Changing an antibody Fv against a Macrococcus PepSY domain-containing protein

The target is a PepSY domain-containing protein from Macrococcus: MKKYQIIIPVIVVTGIIAYQLRHHMTMQHPETLLQQVLTNFDHVTGSAIVYEPEKQEKFGQISHIYRGIINTQDKDYEFTVDAYTGELIDTIEI

The starting Fv, numbered sequentially along each chain, is: VH: QVQLQESGPGLVKPSETLSLTCTVSGGSISGHRSSWVRQPPGKGLEWIGYIKSPDNKKYNPSLKSRLTISVDMSKSQFSLTLSSATAADTAVYYCARKPDDPFGPELAYWGQGTLVTVSS VL: DIVMTQSPLSLPVTPGEPASISCRSSQSLQPFSGIYYLAWYLQKPGQSPQLLIYLASNRFSGVPDRFSGSGSGTDFTLKISRVEAEDVGVYYCMQTLESPYTFGQGTRLEIK

Here is the predicted structure of the unmutated complex.
């Protein structure tokens, strides 16, 4: 099994993913979160998310995140998304 | 399916500009990272740089002051110029391309290579 | 710059025997958990380099199963389970974690 998922957009799948307010119960599936993250970008030519979640510490708080890459027509980005809530935490141009 | 072909003069005089073009066929050049690599005869490989767009490119610092990489999307070509050529620039020059996969290999598809000799 | 160091530099092998090539980087190649920006290339005599392995262990499309990659952090290995005559050439590892991207010095595999 690959350690990441590739979505090559022939059709950008957009949807209001009903965020389950049960985030204290289970992490969301990284494939679902990648599709949600894609809605924040235009002209996506490629995207991927790493299936292995990571722990991130900020200001004494530990959160669980997924990281991935969004390639667009011109610019490329690394993103970080909360594994429970699906919140897009950070986007860094790379 | 995607094919890359280098073209340009095989002989360059010292102090002149080395200029090469890579033509991409069997796929779009727009939105793709396209790279140059060189190999002096009998020696190892050296990464030169890449371009994805005029505002998205990286150059090897060892060459940066003399180097320009550009893209012409209408011709499906990207180009390399290296000013003030010296004998040290004699090498086989390869163009190469990254697949659409963001985690894919940087240099997945390669041209055949073209020898450029810098000699008086 | 990240320095890539290969060993051995020359590797004579009898056909049918296994081969192992080591590549060490001067710093970790891990941008993400479980992901290493390390690739292996083969340059057969008179040809362009061709990709064998990317992300340390992923075999590229069309590459025979006898090629495998492993390693983590700074230490990586390319293995050929049974060397064939067509495997002759120079093997390079390459890092793409940070610019400038750099290659190892090459390992020349020969049939003895």
């Amino acid at each position: 099994m690959k350690k990441y998922q590739i979505i090559i957009p022939v059709i950008v799948v957009t949807g209001i993913i009903a965020y389950q307010l049960r985030h204290h119960m289970t992490m969301q599936h990284p494939e679902t979160l990648l599709q949600q993250v894609l809605t924040n970008f235009d002209h996506v030519t490629g995207s991927a998310i790493v299936y292995e979640p990571e722990k991130q510490e900020k200001f004494g708080q530990i959160s669980h995140i997924y990281r991935g890459i969004i390639n667009t027509q011109d610019k490329d980005y690394e993103f970080t998304v909360d594994a429970y809530t699906g919140e897009l935490i950070d986007t860094i141009e790379i | 399916q995607v094919q890359l072909q280098e073209s340009g003069p095989g002989l360059v005089k010292p102090s002149e500009t080395l200029s090469l073009t890579c033509t991409v066929s069997g796929g779009s050049i727009s939105g793709h990272r396209s790279s140059w690599v060189r190999q002096p005869p009998g020696k190892g490989l050296e990464w030169i740089g890449y371009i994805k767009s005029p505002d998205n490119k990286k150059y090897n610092p060892s060459l940066k002051s003399r180097l320009t990489i550009s893209v012409d999307m209408s011709k499906s070509q990207f180009s390399l110029t290296l000013s003030s050529a010296t004998a040290a620039d004699t090498a086989v020059y390869y163009c190469a391309r990254k697949p659409d996969d963001p985690f894919g290999p940087e240099l997945a598809y390669w041209g055949q290579g073209t020898l450029v000799t810098v000699s008086s | 710059d990240i320095v890539m160091t290969q060993s051995p530099l020359s590797l004579p092998v009898t056909p049918g025997e296994p081969a192992s090539i080591s590549c060490r980087s001067s710093q970790s190649l891990q941008p993400f958990s479980g992901i290493y920006y390390l690739a292996w290339y083969l340059q057969k005599p008179g040809q362009s380099p061709q990709l064998l392995i990317y992300l340390a262990s992923n075999r590229f499309s069309g590459v025979p199963d006898r090629f495998s990659g492993s390693g983590s952090g700074t230490d990586f290995t390319l293995k050929i389970s049974r060397v064939e005559a067509e495997d002759v050439g120079v093997y390079y590892c390459m890092q793409t974690l940070e610019s400038p991207y750099t290659f190892g010095q090459g390992t020349r595999l020969e049939i003895k």

All structures and outcomes here come from a prediction model, and no binding was measured.

The first mutant is heavy-chain D101F. Asp101, in CDR-H3, hydrogen-bonds to the target's Tyr4 and packs against both it and Ile6. The modelled interface deteriorates. Phe101 only grazes the target's Asn71, and heavy-chain Pro102 loses its own contact there. The ring cannot replace the carboxylate's hydrogen bond, and apparently finds little packing in exchange.

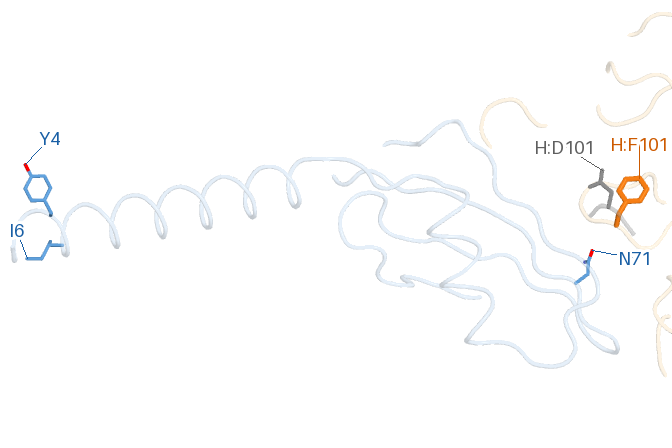
Heavy-chain D101F near Tyr4, Ile6 and Asn71, with the old side chain gray, the new one orange and target residues blue. The close-ups each come from a single predicted structure, whose polar contacts are dashed; the text follows the consensus of the predictions, so the two can differ.

Heavy-chain P99I/F103M also alters CDR-H3. Pro99 has no steady target contact, while Phe103 lies against the target's Tyr4, Ala48, Val50 and Ile69. This mutant is far inferior by the score. Met103 keeps all those partners except Val50, and Ile99 makes no lasting contact. So small a difference hardly explains the drop.

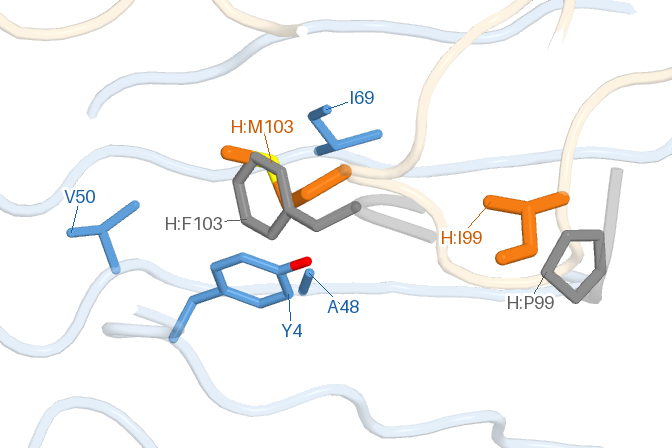
Heavy-chain P99I/F103M with target Tyr4, Ala48, Val50 and Ile69.

Next, heavy-chain G31A comes with light-chain I35R. Gly31 brushes the target's Thr45 and Gln73, and Ile35 its Lys3, Tyr4 and Val50. The modelled interface deteriorates, and the Fv binds in a different predicted pose. Ala31 loses touch, while Arg35 forms a salt bridge with the target's Glu78 but sits close to Arg67, whose like charge may offset the gain.

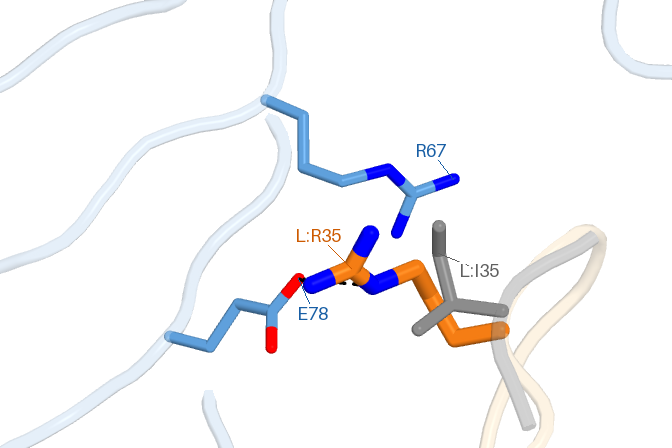
Light-chain I35R with target Arg67 and Glu78, the old binder laid onto the new pose.

Heavy-chain S30K/S53D and light-chain P31T replace three hydrogen-bonding residues. Ser30 bonds to the target's Gln73, Ser53 to Asp74, and the Pro31 backbone to Arg67. The modelled interface deteriorates sharply, leaving no reliable pose. An aspartate facing Asp74 could be repelled, though the three changes cannot be separated.

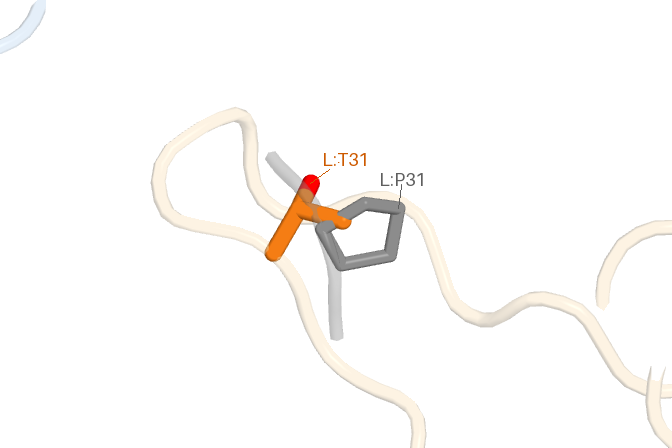
Light-chain P31T, laid onto the earlier pose.

Heavy-chain F103M/P105N/E106D revisits Phe103, on the target's Tyr4, Ala48, Val50 and Ile69, along with two CDR-H3 residues that lack steady contacts. The modelled interface improves, and this becomes the best design so far. Met103 packs against only Tyr4 and Ile69, and Asn105 and Asp106 stay clear of the target. Heavy-chain Lys52 gains packing on the target's Asp74, while Pro102 loses Ile69 and Asn71. The contacts do not account for the gain, which may lie in the loop's conformation.

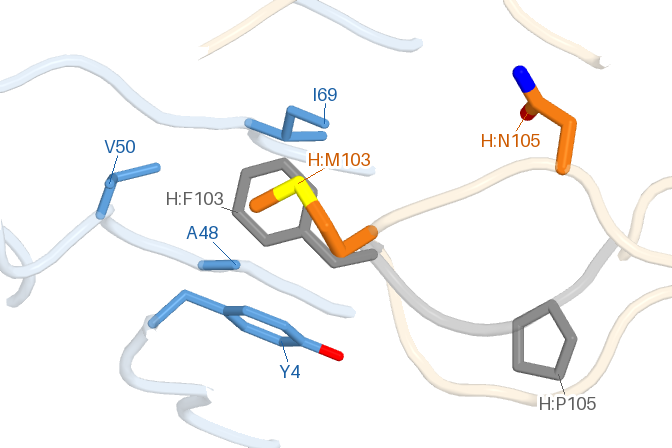
Heavy-chain F103M and P105N with target Tyr4, Ala48, Val50 and Ile69.

Light-chain Y37V shrinks a CDR-L1 residue that just reaches the target's Ile69. By the score it is far inferior, and the model cannot place the Fv with confidence. That faint contact seems too little to explain the loss, so the tyrosine may support the surrounding loops.

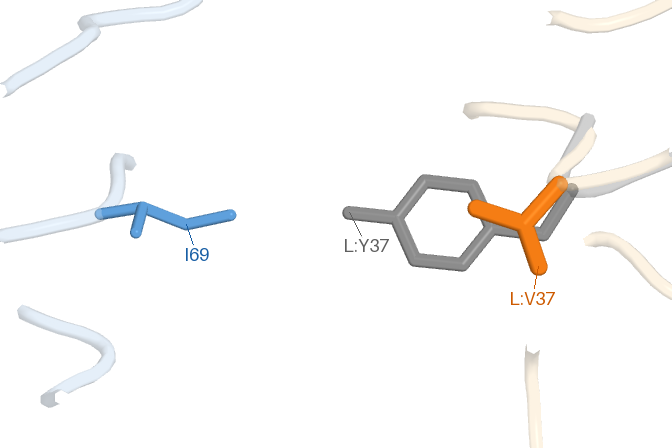
Light-chain Y37V with target Ile69, laid onto the earlier pose.

Heavy-chain P102L is combined with light-chain F32K/S33D. Pro102 rests on the target's Ile6, Gly46, Ser47 and Ala48, Phe32 covers Val50, Arg67, Ile69 and Glu78, and Ser33 skims Val50, Glu52 and Glu54. The modelled interface deteriorates greatly and the pose shifts. Leu102 now packs on the target's Leu38 and Val44, with a backbone hydrogen bond to Ser47. The Asp33 backbone bonds to Arg67, and Lys32 holds nothing steadily. Replacing two well-packed rings at once probably removes what held the earlier pose.

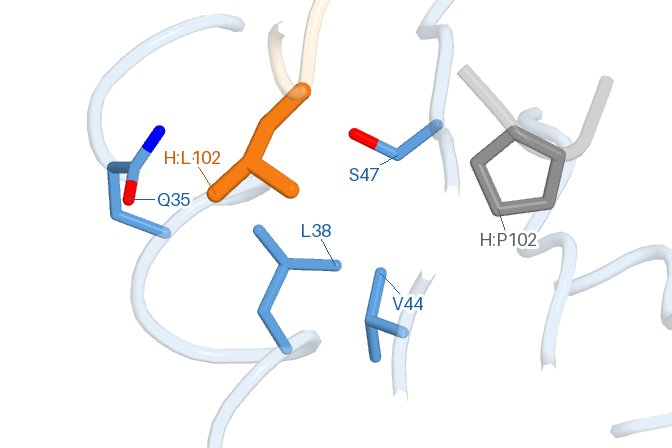
Heavy-chain P102L with target Gln35, Leu38, Val44 and Ser47, the old binder laid onto the new pose.

The next mutant joins heavy-chain S30D to light-chain G34S/L55V. Ser30 hydrogen-bonds to the target's Gln73, Gly34 lightly touches Lys3, and Leu55 in CDR-L2 packs against Tyr4. It is inferior by the score. Asp30 keeps its bond and Ser34 adds hydrogen bonds to the target's Glu54, but the shorter Val55 leaves Tyr4. Light-chain Pro31 also loses Arg67, and Phe32 loses Val50. These losses seem to outweigh the new bonds and a few gains along the heavy chain.

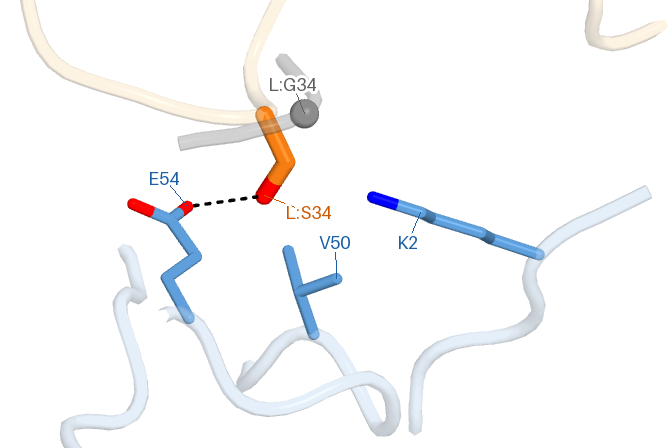
Light-chain G34S with target Lys2, Val50 and Glu54, the old binder laid onto the new pose.

In heavy-chain G31N/D101W/P102Q, Gly31 starts out just touching the target's Thr45 and Gln73. Asp101 has a salt bridge to Lys2 besides its hold on Tyr4 and Ile6, and Pro102 sits on Ile6 and the Gly46 to Ala48 strand. The modelled interface deteriorates severely, with no dependable pose. A likely reason is that CDR-H3 gives up both a charge pair and a compact, rigid residue for bulkier side chains.

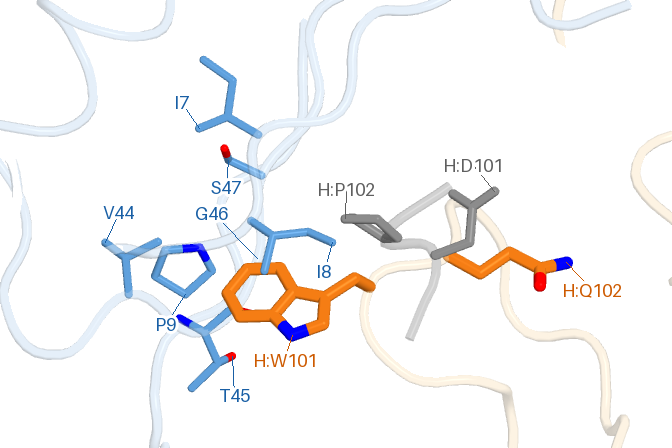
Heavy-chain D101W/P102Q with target Ile7 to Pro9 and Val44 to Ser47, laid onto the earlier pose.

Heavy-chain P102V changes that same proline, alongside light-chain Y54R at a framework residue that grazes the target's Lys2 and Tyr4. The result is far inferior by the score, and its pose is uncertain. Valine lacks proline's backbone constraint, and arginine brings positive charge toward Lys2. Either could be responsible.

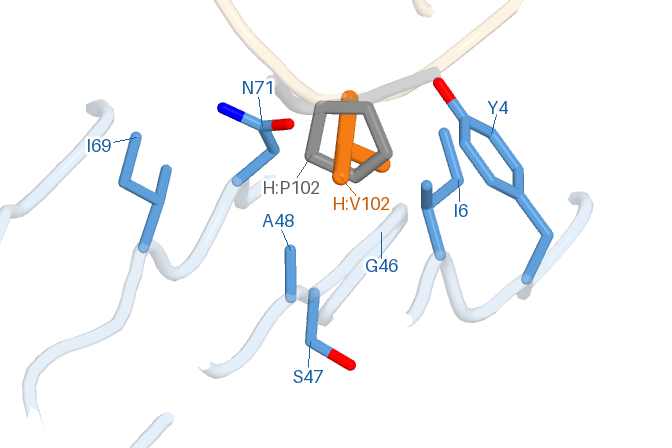
Heavy-chain P102V with target Tyr4, Ile6, Gly46 to Ala48, Ile69 and Asn71.

Light-chain F32W/Y37L/Y54L changes three aromatics. Phe32 packs on the target's Val50, Arg67, Ile69 and Glu78, while Tyr37 brushes Ile69 and Tyr54 brushes Lys2 and Tyr4. Here the modelled interface deteriorates markedly. Trp32 keeps all of phenylalanine's partners and adds Gly68, but both leucines lose contact, and light-chain Pro31 no longer bonds to Arg67. Given Y37V, losing Tyr37 is a reasonable suspect.

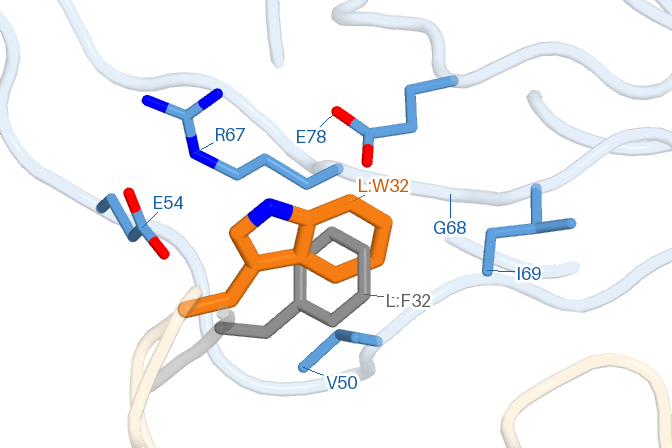
Light-chain F32W with target Val50, Glu54, Arg67 to Ile69 and Glu78.

Heavy-chain P54A alters a CDR-H2 residue with no steady target contact. The modelled interface is essentially unchanged, and the change is not kept. Ala54 makes no lasting contact either, so this proline appears dispensable.

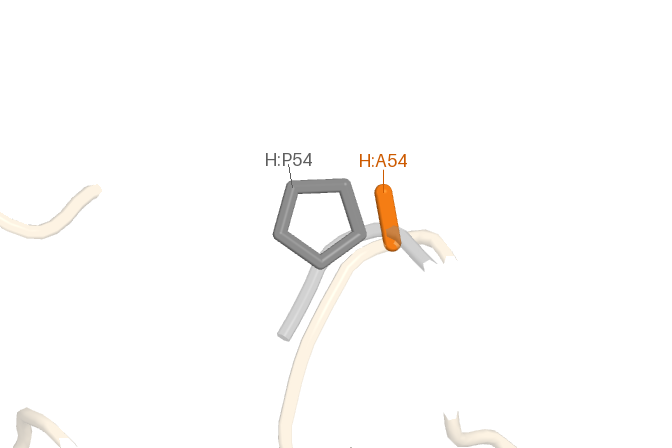
Heavy-chain P54A in close-up.

Heavy-chain P99I now returns alone, again replacing a proline that stays off the target. It is superior by the score and becomes the best design so far. Ile99 also stays off the target, but heavy-chain Met103 gains packing on the target's Ala48 as Pro102 loses it, and Lys52 loses packing on Asp76. The effect is presumably indirect. Ile99 and Met103 fared much worse together before Asn105 and Asp106 were present, which suggests that these loop positions depend on one another.

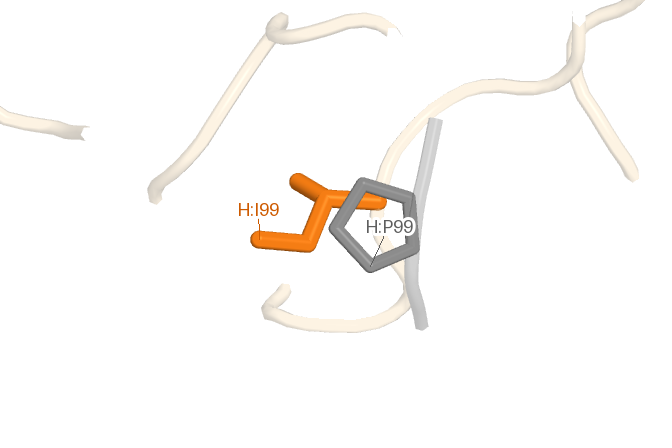
Heavy-chain P99I in close-up.

Heavy-chain K52Q/K98R/M103T spans two loops. Lys52 forms a salt bridge with the target's Asp76, hydrogen-bonds to the Thr72 backbone and packs on Asp74. Lys98 grazes Asn71, and Met103 lies on Ala48 and Ile69. The modelled interface deteriorates drastically, and no convincing pose emerges. Glutamine cannot supply the charge, and threonine is short and polar for the hydrophobic patch, so both may contribute.

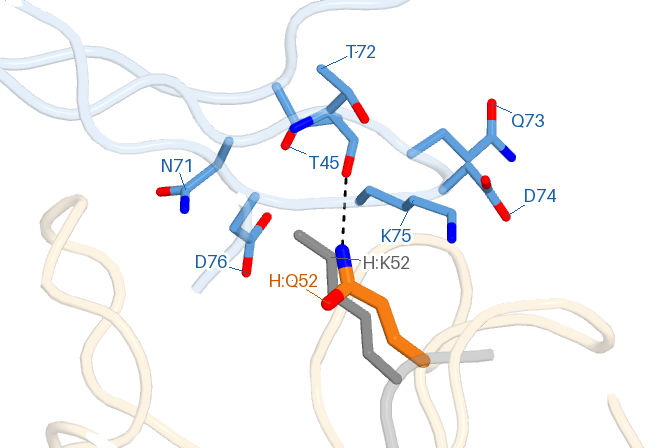
Heavy-chain K52Q with target Thr45 and Asn71 to Asp76.

Heavy-chain G31S is paired with light-chain F32K. Gly31 skims the target's Thr45 and Gln73, and Phe32 spans Val50, Arg67, Ile69 and Glu78. By the score, this mutant is much inferior. Ser31 packs against both of glycine's neighbours. Lys32 makes a salt bridge to Glu78, but abandons Val50 and Ile69 and lies beside the positive Arg67, which loses its bond to light-chain Pro31. The charge pair probably cannot pay for the lost hydrophobic packing.

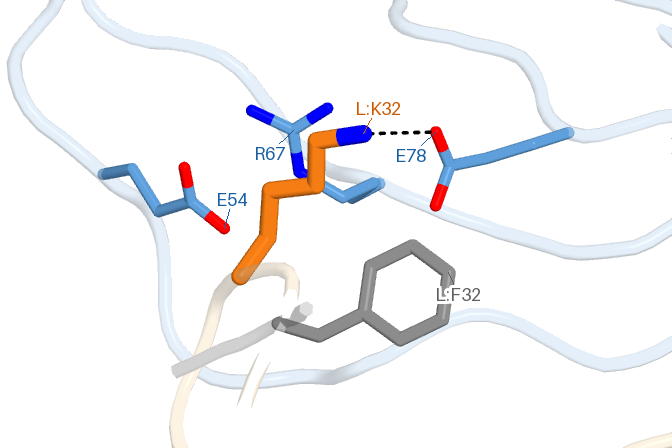
Light-chain F32K with target Glu54, Arg67 and Glu78, the old binder laid onto the new pose.

Heavy-chain N56H comes with light-chain S33L. Asn56 hydrogen-bonds to the backbone of the target's Asp74, and Ser33 packs on Glu52. The two designs are about level by the score, so neither change is kept. Leu33 still meets Glu52, while His56 trades the bond for glancing contacts. Extra packing of heavy-chain Lys52 on the target's Lys75 and Asp76 may compensate.

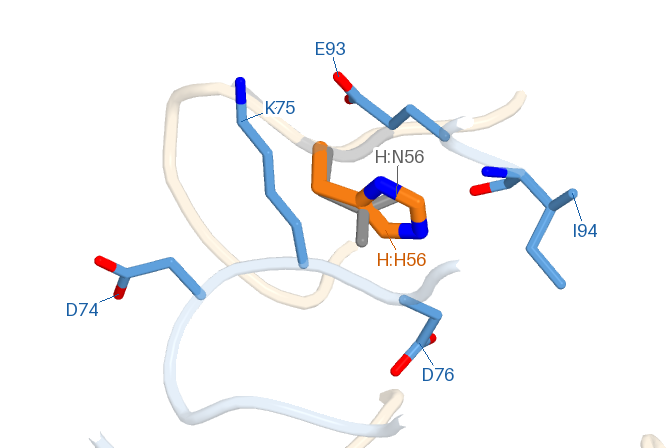
Heavy-chain N56H with target Asp74 to Asp76, Glu93 and Ile94, the old binder laid onto the new pose.

Light-chain P31L/A56G changes Pro31, whose backbone bonds to the target's Arg67, and Ala56, a CDR-L2 residue without steady contact. The modelled interface improves, and both changes are kept. Leu31 preserves the backbone bond, and Gly56 stays off the target. The gains appear in the heavy chain, where Asp101 regains its hydrogen bond and packing with the target's Tyr4 and Pro102 packs on Ile6. The Fv may seat slightly differently, but neither change can take sole credit.

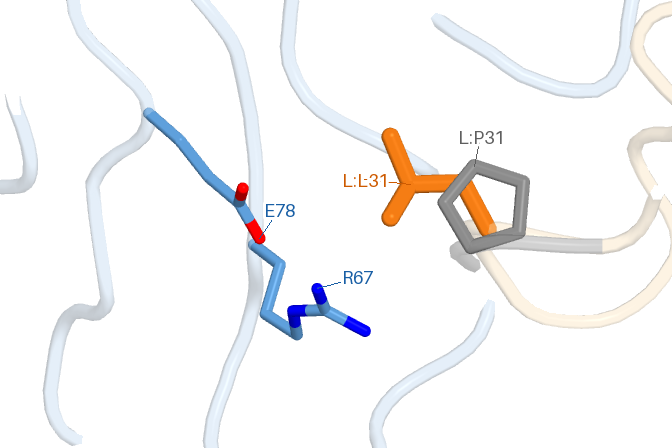
Light-chain P31L with target Arg67 and Glu78.

That mutant is the best design overall, far superior to the start by the score and with a confidently predicted interface. It carries heavy-chain P99I/F103M/P105N/E106D and light-chain P31L/A56G: VH: QVQLQESGPGLVKPSETLSLTCTVSGGSISGHRSSWVRQPPGKGLEWIGYIKSPDNKKYNPSLKSRLTISVDMSKSQFSLTLSSATAADTAVYYCARKIDDPMGNDLAYWGQGTLVTVSS VL: DIVMTQSPLSLPVTPGEPASISCRSSQSLQLFSGIYYLAWYLQKPGQSPQLLIYLGSNRFSGVPDRFSGSGSGTDFTLKISRVEAEDVGVYYCMQTLESPYTFGQGTRLEIK

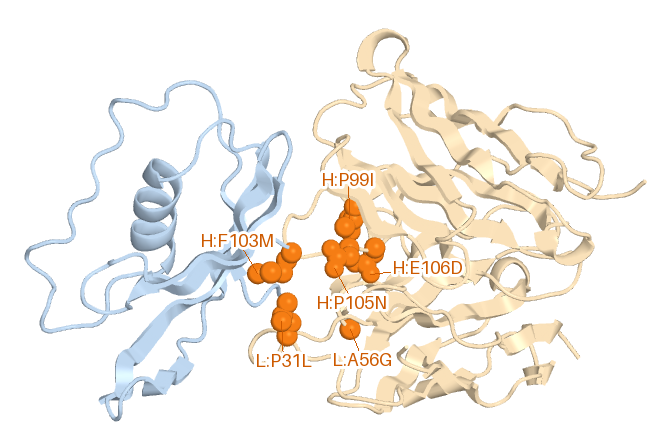
The final complex, target pale blue and binder pale orange, with side chains that differ from the start as orange spheres.

The predictions favor a hydrophobic centre with polar contacts around it. The target's Tyr4, Ala48, Val50 and Ile69 are covered by heavy-chain Met103 and light-chain Phe32, Ile35 and Leu55, while heavy-chain Pro102 fits against Ile6, Gly46 and Ser47. Heavy-chain Asp101 offers a carboxylate to the target's Lys2 and Tyr4, and light-chain Tyr54 hydrogen-bonds to Lys2. The target's acidic Thr72 to Asp76 stretch is met by positive charge from heavy-chain Arg33 and Lys52, and by hydrogen bonds from Ser30, Ser53 and Asn56. The target's Arg67 and Lys3 bond to the backbone of light-chain residues 31 and 34.

The predictions argue against an aromatic at heavy-chain 101 and against shrinking light-chain Tyr37. Less certainly, because the changes came in groups, they disfavor replacing heavy-chain Pro102 or Lys52 and reaching for the target's Glu78 with a positive side chain beside Arg67. They favor keeping the main anchors and varying nearby loop positions, even those that never touch the target, with each change judged in the context of its neighbours.